How does a small protein hold a surface that is charged in one place and oily in the next? The target, a type II toxin-antitoxin system RelE/ParE family toxin from Longimicrobium sp., offers an acidic helix, neighboring strands and a tail rich in proline and tryptophan. Covering a charge costs it its water, so a binder must supply polar partners while fitting closely against the rings.

The binder is a nanobody with three binding loops, CDR1 to CDR3, numbered sequentially along the chain. All structures and binding outcomes here are predictions from modeled complexes, not measurements.

Target: MARGLIWTDPVLEDIEELASTLERYSSAYSVTVVRALRKQAERLPLFPFSGRIVPEWGNPAYREVIVFRRYRLIYRLEPEVVIIETVQDTRIPLPGWH

Starting nanobody: QVQLVESGGGSAQPGGSLRLSCAVSGSLSNLYALGWFRQAPGKQRELVARIRAGTGFINYADSVKGRFTISRDNGWNTVYLQSNSLKPEDSAVYYCNVRLYPRGSYSEEDYWGQGTQVTVSS

Backbone model:
């Protein structure tokens, strides 16, 4: 049985800010990026191990998929849920240790 | 636990500059944002500048846009506030802030330093 999918409030806020920023540049591109992020996240309940373990942390509970070679969609696996916790720009160092 | 230590405060003349620093230590797991707030006597603490950890987007208070610049090191161990063209109304205690979104919690957690005083002559 597939896991549920949860978006954290910080991620939703980050996606909205990203969309707004990209829209100043190109409305079509903004829509494309947001749809790609959503589409990739929606596959994760069915394919929860498809992302690689976040290399900076080395903690198997945290995995990522890369969208457009630009956005790290970082998620945490729980027994019955996938939690989208971070959308990280690949050009920005990932903070902290897990 | 996150620990924050501000430095670089002091006195300045109008039009002068100060560079504030904040040393950040501890676990930054699930870091949402880090930045600077300030509080003048009799006023509420207000945002000055903030960096979103994931996207890198920076927000400034309107009152400091074009005069203040926030930055950080790559390790997220130090955040800076370059404060130029200082005005008497910039006088306040400046606080470093880290906001986390901890695992297993649906609410944000804020950590604050003890503050550093900035005083601009009138």
């Amino acid at each position: 049985m597939a896991r549920g999918l949860i978006w954290t409030d910080p991620v939703l806020e980050d996606i909205e800010e990203l969309a707004s920023t990209l829209e100043r540049y190109s409305s079509a591109y903004s829509v494309t990026v947001v749809r790609a992020l959503r589409k990739q996240a929606e596959r994760l309940p069915l394919f929860p191990f498809s992302g690689r373990i976040v290399p900076e942390w080395g903690n198997p509970a945290y995995r990522e998929v890369i969208v457009f070679r630009r956005y790290r969609l970082i998620y945490r696996l729980e027994p019955e849920v996938v939690i989208i916790e971070t959308v990280q720009d690949t050009r920005i160092p990932l903070p902290g240790w897990h | 636990q996150v620990q924050l230590v501000e430095s670089g405060g002091g006195s300045a003349q109008p039009g002068g500059s100060l560079r504030l620093s904040c040393a950040v230590s501890g676990s930054l797991s699930n870091l949402y944002a880090l930045g600077w707030f300030r509080q003048a006597p009799g006023k509420q603490r207000e945002l000055v500048a903030r960096i979103r950890a994931g996207t890198g987007f920076i927000n400034y208070a309107d009152s400091v846009k074009g005069r203040f610049t926030i930055s950080r090191d790559n390790g997220w161990n130090t955040v800076y506030l370059q404060s130029n063209s200082l005005k008497p109304e910039d006088s306040a205690v400046y606080y470093c802030n880290v906001r986390l979104y901890p695992r297993g919690s649906y609410s944000e957690e804020d950590y604050w330093g003890q503050g550093t005083q900035v005083t601009v002559s009138s």

Each variant is built on, and compared with, the best design so far, called the working design.

## Gly54 in CDR2

Problem: Is G54Y likely to reinforce the interaction with the target?

Solution: No, it likely undermines it. The binder's Gly54 makes a backbone-to-backbone hydrogen bond with target Asp89, whereas the tyrosine variant cannot be placed reliably. Such a bond needs the chains to approach closely, and a bulky ring may prevent that. Glycine stays.

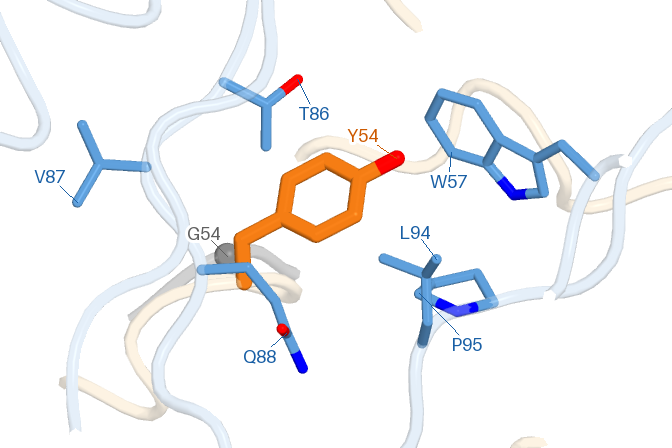
G54Y near target Trp57, Thr86, Val87 and Gln88, with the old side chain gray, the new one orange and target residues blue. In every panel, a dashed line is a polar contact in that particular model; the description keeps to bonds found in a majority of the models.

## Tyr32 in CDR1

Problem: What is the verdict on Y32H: tighter, looser or the same binding?

Solution: About the same, by prediction. The binder's Tyr32 rests against target Pro10 and hydrogen-bonds to Glu13. Histidine keeps the proline contact but drops the bond, which suggests that the bond adds little. With nothing gained, tyrosine remains.

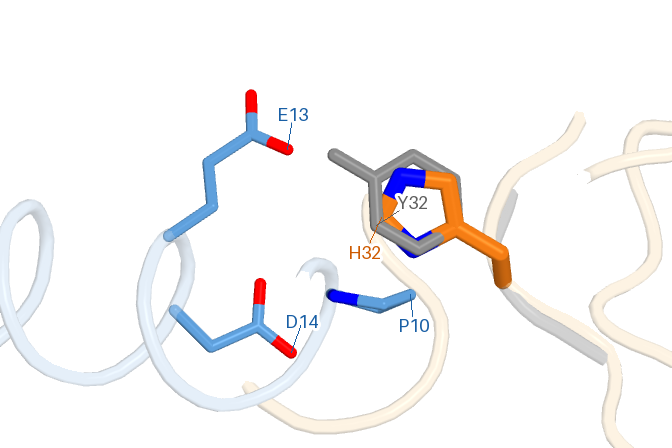
Y32H beside target Pro10, Glu13 and Asp14.

## Arg103 in CDR3

Problem: Does R103E weaken or strengthen the binder's grip?

Solution: It is predicted to weaken it. The binder's Arg103 lies against target Arg76, putting like charges close together. Glutamate could in principle turn repulsion into attraction, yet it yields no dependable model of the complex. Arginine's reach and packing may outweigh the awkward charge, and it is kept.

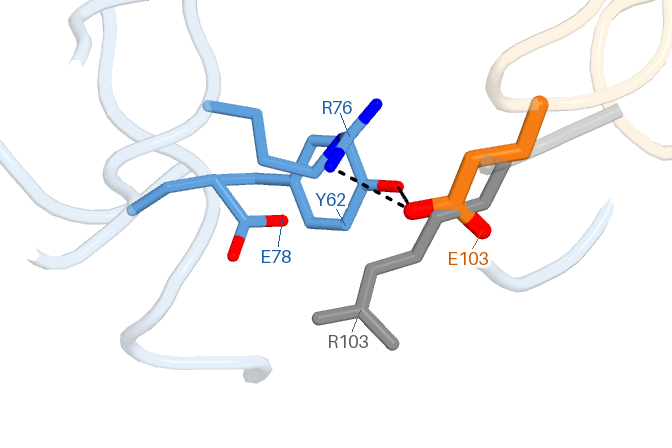
R103E with target Tyr62, Arg76 and Glu78.

## Tyr101 in CDR3

Problem: Should we expect Y101W to reinforce the interaction?

Solution: No, expect it to be undermined. The binder's Tyr101 sits against target Pro10, a common pairing of an aromatic face with a proline ring. Tryptophan offers a larger face, but the binding arrangement becomes uncertain, perhaps because the extra bulk fits poorly. The working design keeps tyrosine.

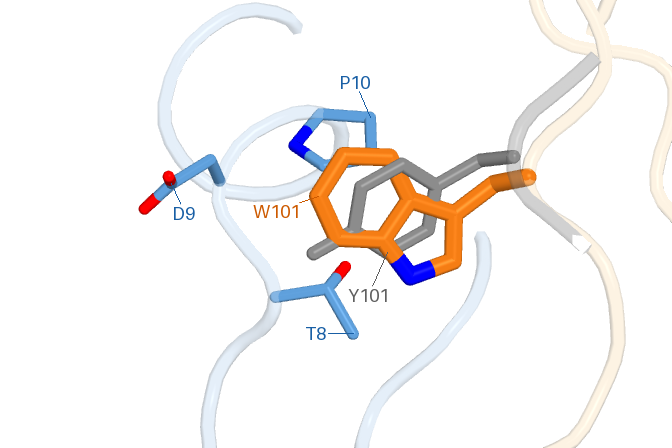
Y101W next to target Thr8, Asp9 and Pro10.

## Ser29 in CDR1

Problem: Tighter, looser or the same with S29F?

Solution: Tighter, in the model. The binder's Ser29 only grazes target Gly96 and Trp97, while phenylalanine nestles against target Trp57, Tyr62 and Trp97. Replacing a small polar group with a ring plausibly buries part of this aromatic cluster away from water. S29F enters the working design.

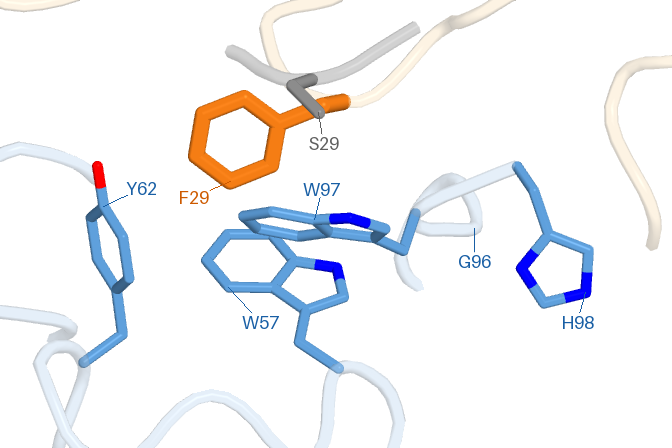
S29F among target Trp57, Tyr62, Gly96, Trp97 and His98.

## Asn30 in CDR1 and Gly54 in CDR2

Problem: Would N30K/G54S weaken or strengthen the hold on the target?

Solution: The prediction is a stronger hold. The binder's Asn30 has no lasting contact, but Lys30 lies against target Trp57 and Glu85 and forms a salt bridge with the glutamate. Ser54 preserves the backbone bond to target Asp89 and adds a hydrogen bond to Asp14, so serine seems to fit where tyrosine does not.

Elsewhere, binder Leu28 gains packing on target Pro95, and binder Thr55 loses its packing on Asp14. Both substitutions are carried forward, and the credit cannot be divided between them.

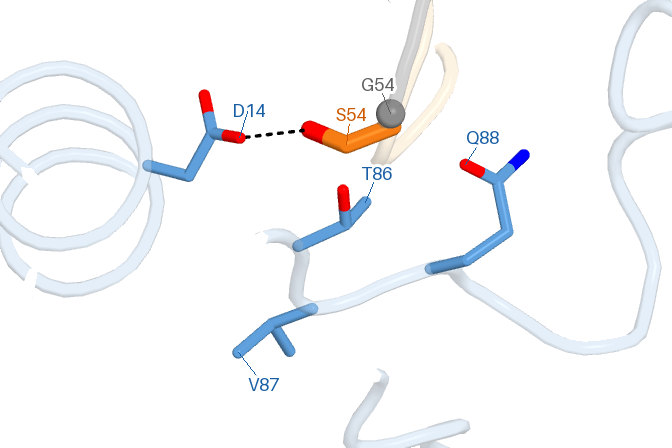
G54S with target Asp14, Thr86, Val87 and Gln88.

## Tyr101 and threonine

Problem: Is the interaction likely to be reinforced by Y101T?

Solution: No, it is likely undermined. The binder's Tyr101 reaches target Pro10, while threonine makes no consistent contact with the target. Its short, branched side chain probably cannot span the gap. Tyrosine is retained.

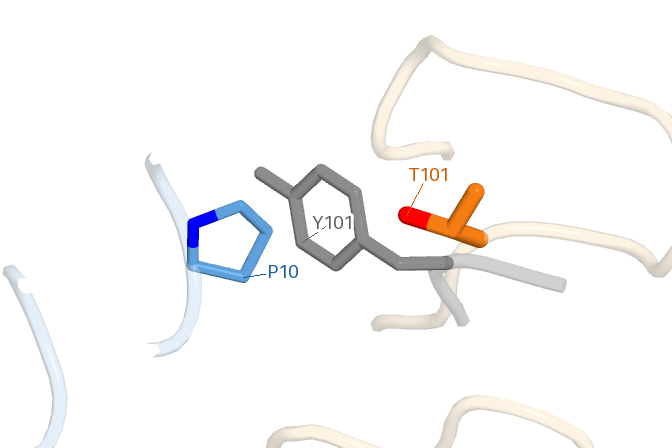
Y101T opposite target Pro10.

## Glu108 in CDR3

Problem: Does E108P make binding tighter, looser or no different?

Solution: Tighter, as computed. Neither glutamate nor proline at binder position 108 keeps in touch with the target, so the effect appears indirect. Binder Arg103 gains a hydrogen bond to the backbone of target Trp97, and binder Tyr106 gains packing on Pro10. Meanwhile, the bonds from binder Tyr32 to target Glu13 and from binder Ser54 to target Asp14 disappear.

Proline restricts the backbone and may hold CDR3 in a useful shape. Removing a negative charge could also help with so acidic a site. E108P joins the working design.

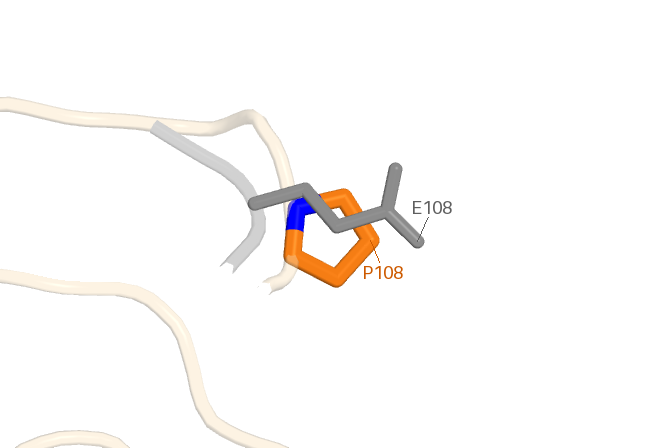
E108P, with no target residue close enough to be drawn.

## Phe29 in CDR1 and Tyr106 in CDR3

Problem: Is the grip weaker or stronger with F29L/Y106R?

Solution: Much weaker, the model predicts. Of Phe29's target partners, Trp57, Tyr62 and Trp97, leucine keeps only Trp97. The binder's Tyr106 packs against target Thr8, Pro10 and Glu85 and hydrogen-bonds to Arg76 and Glu85, whereas arginine merely brushes Ile6 and Asp9.

Binder Leu28 also leaves target Pro95, and binder Arg103 loses its bond to Trp97. Binder Lys30 gains packing on Glu85 and the Tyr32 and Ser54 hydrogen bonds return, evidently without compensating. Either lost ring could be responsible, and neither substitution is kept.

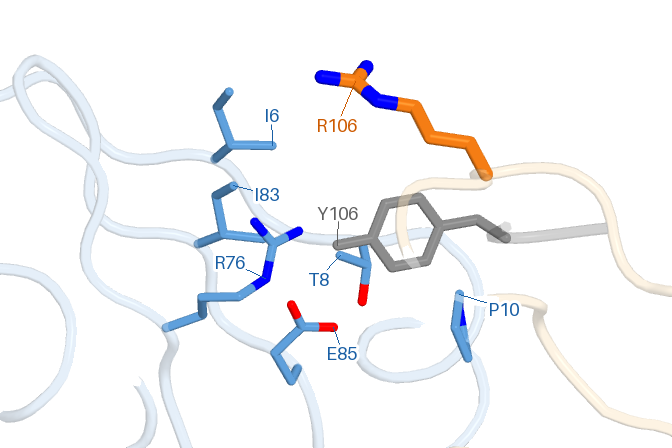
Y106R with target Ile6, Thr8, Pro10, Arg76, Ile83 and Glu85.

## Tyr106 and histidine

Problem: Is Y106H on its own likely to reinforce the interaction?

Solution: No, the predicted interaction suffers. Histidine at binder position 106 only skims target Asp9, giving up tyrosine's packing and its hydrogen bonds to target Arg76 and Glu85. The shorter ring probably cannot do the work of a broad face tipped with a hydroxyl. Again, the binder's Tyr32 and Ser54 regain their bonds without rescuing the variant. Tyr106 stays.

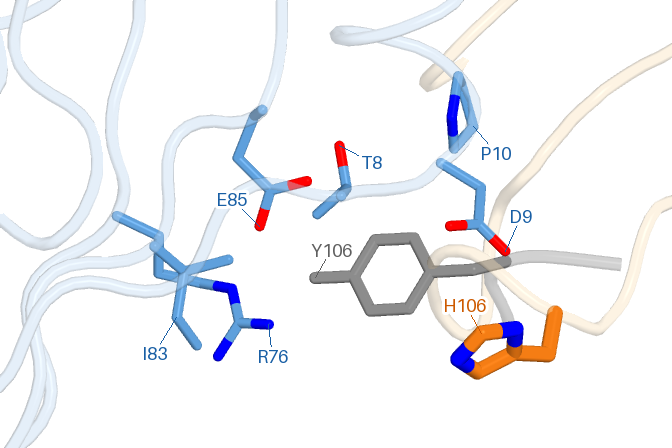
Y106H near target Thr8, Asp9, Pro10, Arg76, Ile83 and Glu85.

## Leu28 in CDR1 and Thr55 in CDR2

Problem: What is the verdict on L28I/T55D: tighter, looser or the same?

Solution: Far looser, by prediction. The binder's Leu28 leans on target Pro95, and its Thr55 lightly touches target Glu17, Asp89 and Ile92. The variant has no trustworthy binding arrangement to inspect. Aspartate may be repelled by the acidic neighbors, or isoleucine's branching may disturb CDR1, but this pair cannot tell us which. Both are discarded.

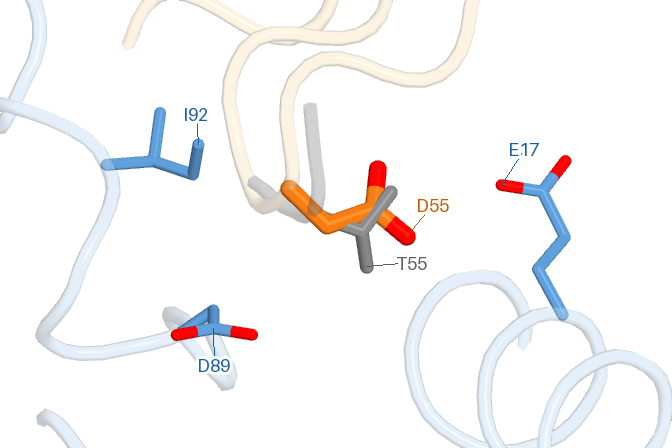
T55D beside target Glu17, Asp89 and Ile92.

## Phe29 in CDR1 and Ala53 in CDR2

Problem: Does F29W/A53Y weaken or strengthen the grip?

Solution: It is predicted to weaken it greatly. The binder's Phe29 fits against the target's aromatic cluster, and its Ala53 backbone hydrogen-bonds to target Gln88. With both side chains enlarged, the model cannot settle on a placement. Crowding at either position is plausible, so Phe29 and Ala53 remain.

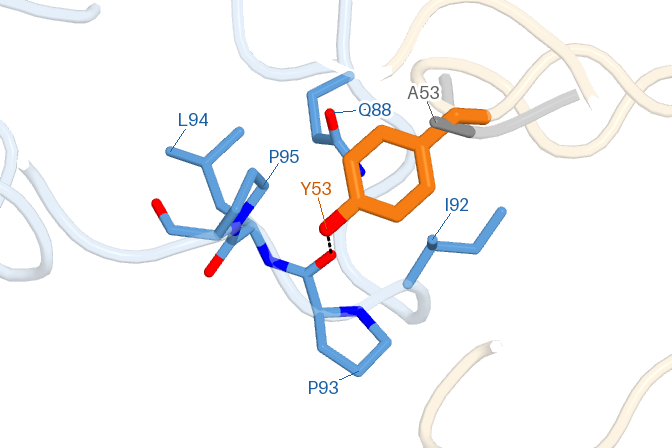
A53Y with target Gln88, Ile92, Pro93, Leu94 and Pro95.

## Tyr101 and tryptophan

Problem: Is Y101W likely to reinforce the interaction in the current working design?

Solution: No, it likely undermines it severely. Tryptophan does rest against target Pro10, as tyrosine does, and binder Ser54 recovers its bond to Asp14. However, binder Tyr106 loses its packing on target Thr8 and Pro10, and binder Arg103 loses its bond to Trp97. The larger ring seems to keep its own contact at the expense of the rest of CDR3. It is not adopted.

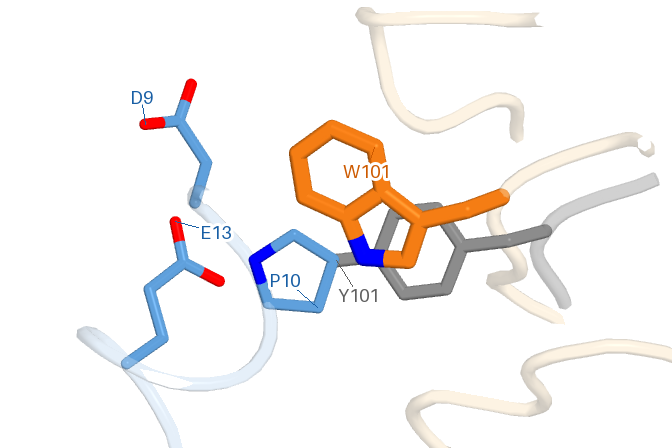
Y101W against target Asp9, Pro10 and Glu13.

## Tyr101 and alanine

Problem: Tighter, looser or the same with Y101A?

Solution: Much looser, as modeled. Alanine falls short of target Pro10. Binder Tyr32 moves onto that proline, but Tyr106 comes off it, and the binder's Leu28 and Arg103 lose their contacts with target Pro95 and Trp97, respectively. With smaller and larger replacements both faring worse, Tyr101 appears to be the size that supports the surrounding interface. It stays.

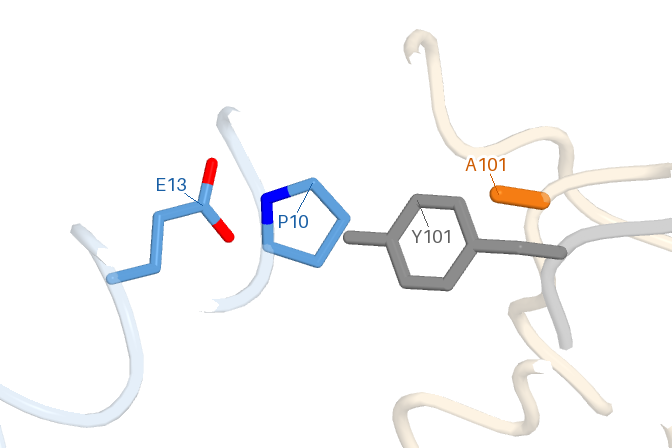
Y101A facing target Pro10 and Glu13.

## Gly56 and Phe57 in CDR2

Problem: Would G56T/F57R weaken or strengthen the hold?

Solution: The predicted hold is far weaker. The binder's Gly56 hardly meets target Ile92, and threonine packs against it. The binder's Phe57 covers Glu17 and Thr21 on the target helix. Arginine keeps the Glu17 packing and hydrogen-bonds to target Ser20, but leaves Thr21 and approaches the like charge of target Arg24.

Binder framework residue Asn74 also loses contact with target Pro93. Repulsion, lost aromatic packing or a loop strained without its glycine could each contribute. The pair is dropped.

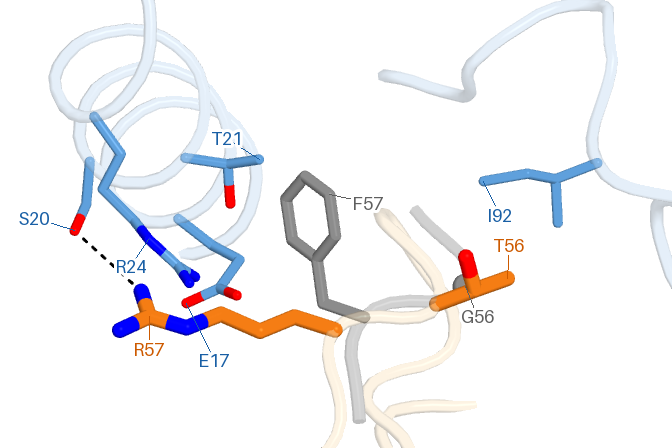
G56T/F57R with target Glu17, Ser20, Thr21, Arg24 and Ile92.

## Arg52 in CDR2 and Tyr101 in CDR3

Problem: Should R52S/Y101E be expected to reinforce the interaction?

Solution: No, expect it to be greatly undermined. The binder's Arg52 forms salt bridges with target Asp14 and Glu17, and its Tyr101 covers Pro10. The variant gives no reliable complex. Removing a positive charge and trading a ring for an acid probably both suit this acidic helix poorly, though their effects are not separated. Neither is kept.

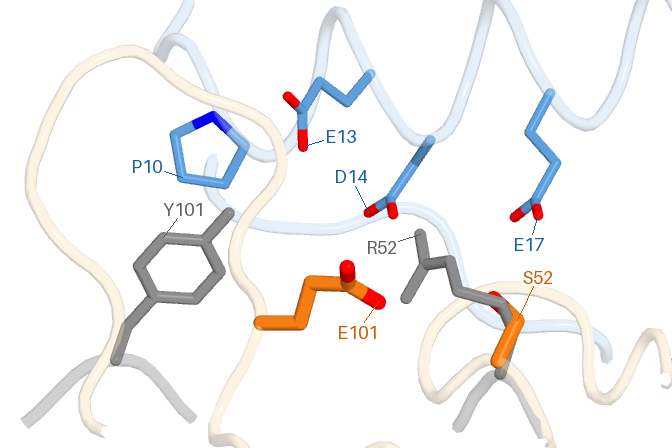
R52S/Y101E laid onto the working design's pose, near target Pro10, Glu13, Asp14 and Glu17.

## What this target wants

The best design carries S29F/N30K/G54S/E108P. It is predicted to bind far better than the starting nanobody, and its interface is modeled with confidence.

Final nanobody: QVQLVESGGGSAQPGGSLRLSCAVSGSLFKLYALGWFRQAPGKQRELVARIRASTGFINYADSVKGRFTISRDNGWNTVYLQSNSLKPEDSAVYYCNVRLYPRGSYSPEDYWGQGTQVTVSS

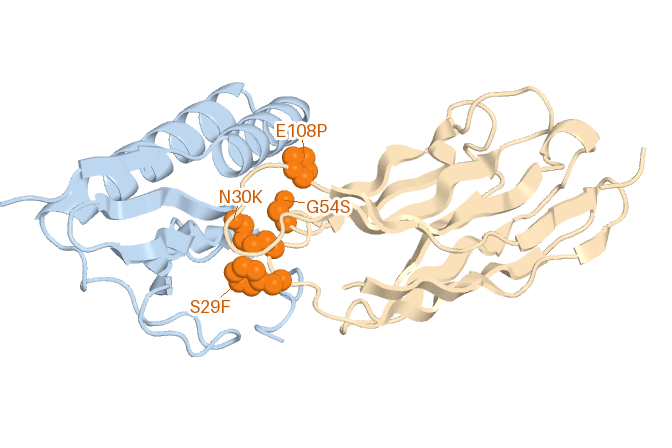
The whole final complex, with the target pale blue, the binder pale orange and side chains that differ from the start shown as orange spheres.

The predictions favor well-fitted aromatic rings on the binder: Phe29 against target Trp57, Tyr62 and Trp97, Tyr101 on Pro10, and Tyr106 spanning Pro10, Arg76 and Glu85. Binder Phe57 covers the helix, while binder Leu28, Leu31 and framework Arg72, Asn74 and Trp76 line the target's proline-rich tail.

The favored design also pairs positive charges with target acids, Arg52 with Asp14 and Glu17, and Lys30 with Glu85, though neither is tested alone. Small residues at binder positions 53 and 54 let the backbone bond to target Gln88 and Asp89. In CDR3, Arg103 reaches the backbone of target Trp97, and Pro108 appears to help from a distance.

The predictions argue against resizing binder Tyr101, shortening Tyr106, adding a large ring at position 54 or reversing the charge at 103. Less certainly, they discourage new acids near the target's acidic helix and a positive charge beside its Arg24. They give little reason to chase hydrogen bonds from binder Tyr32 or the Ser54 side chain at the cost of aromatic packing.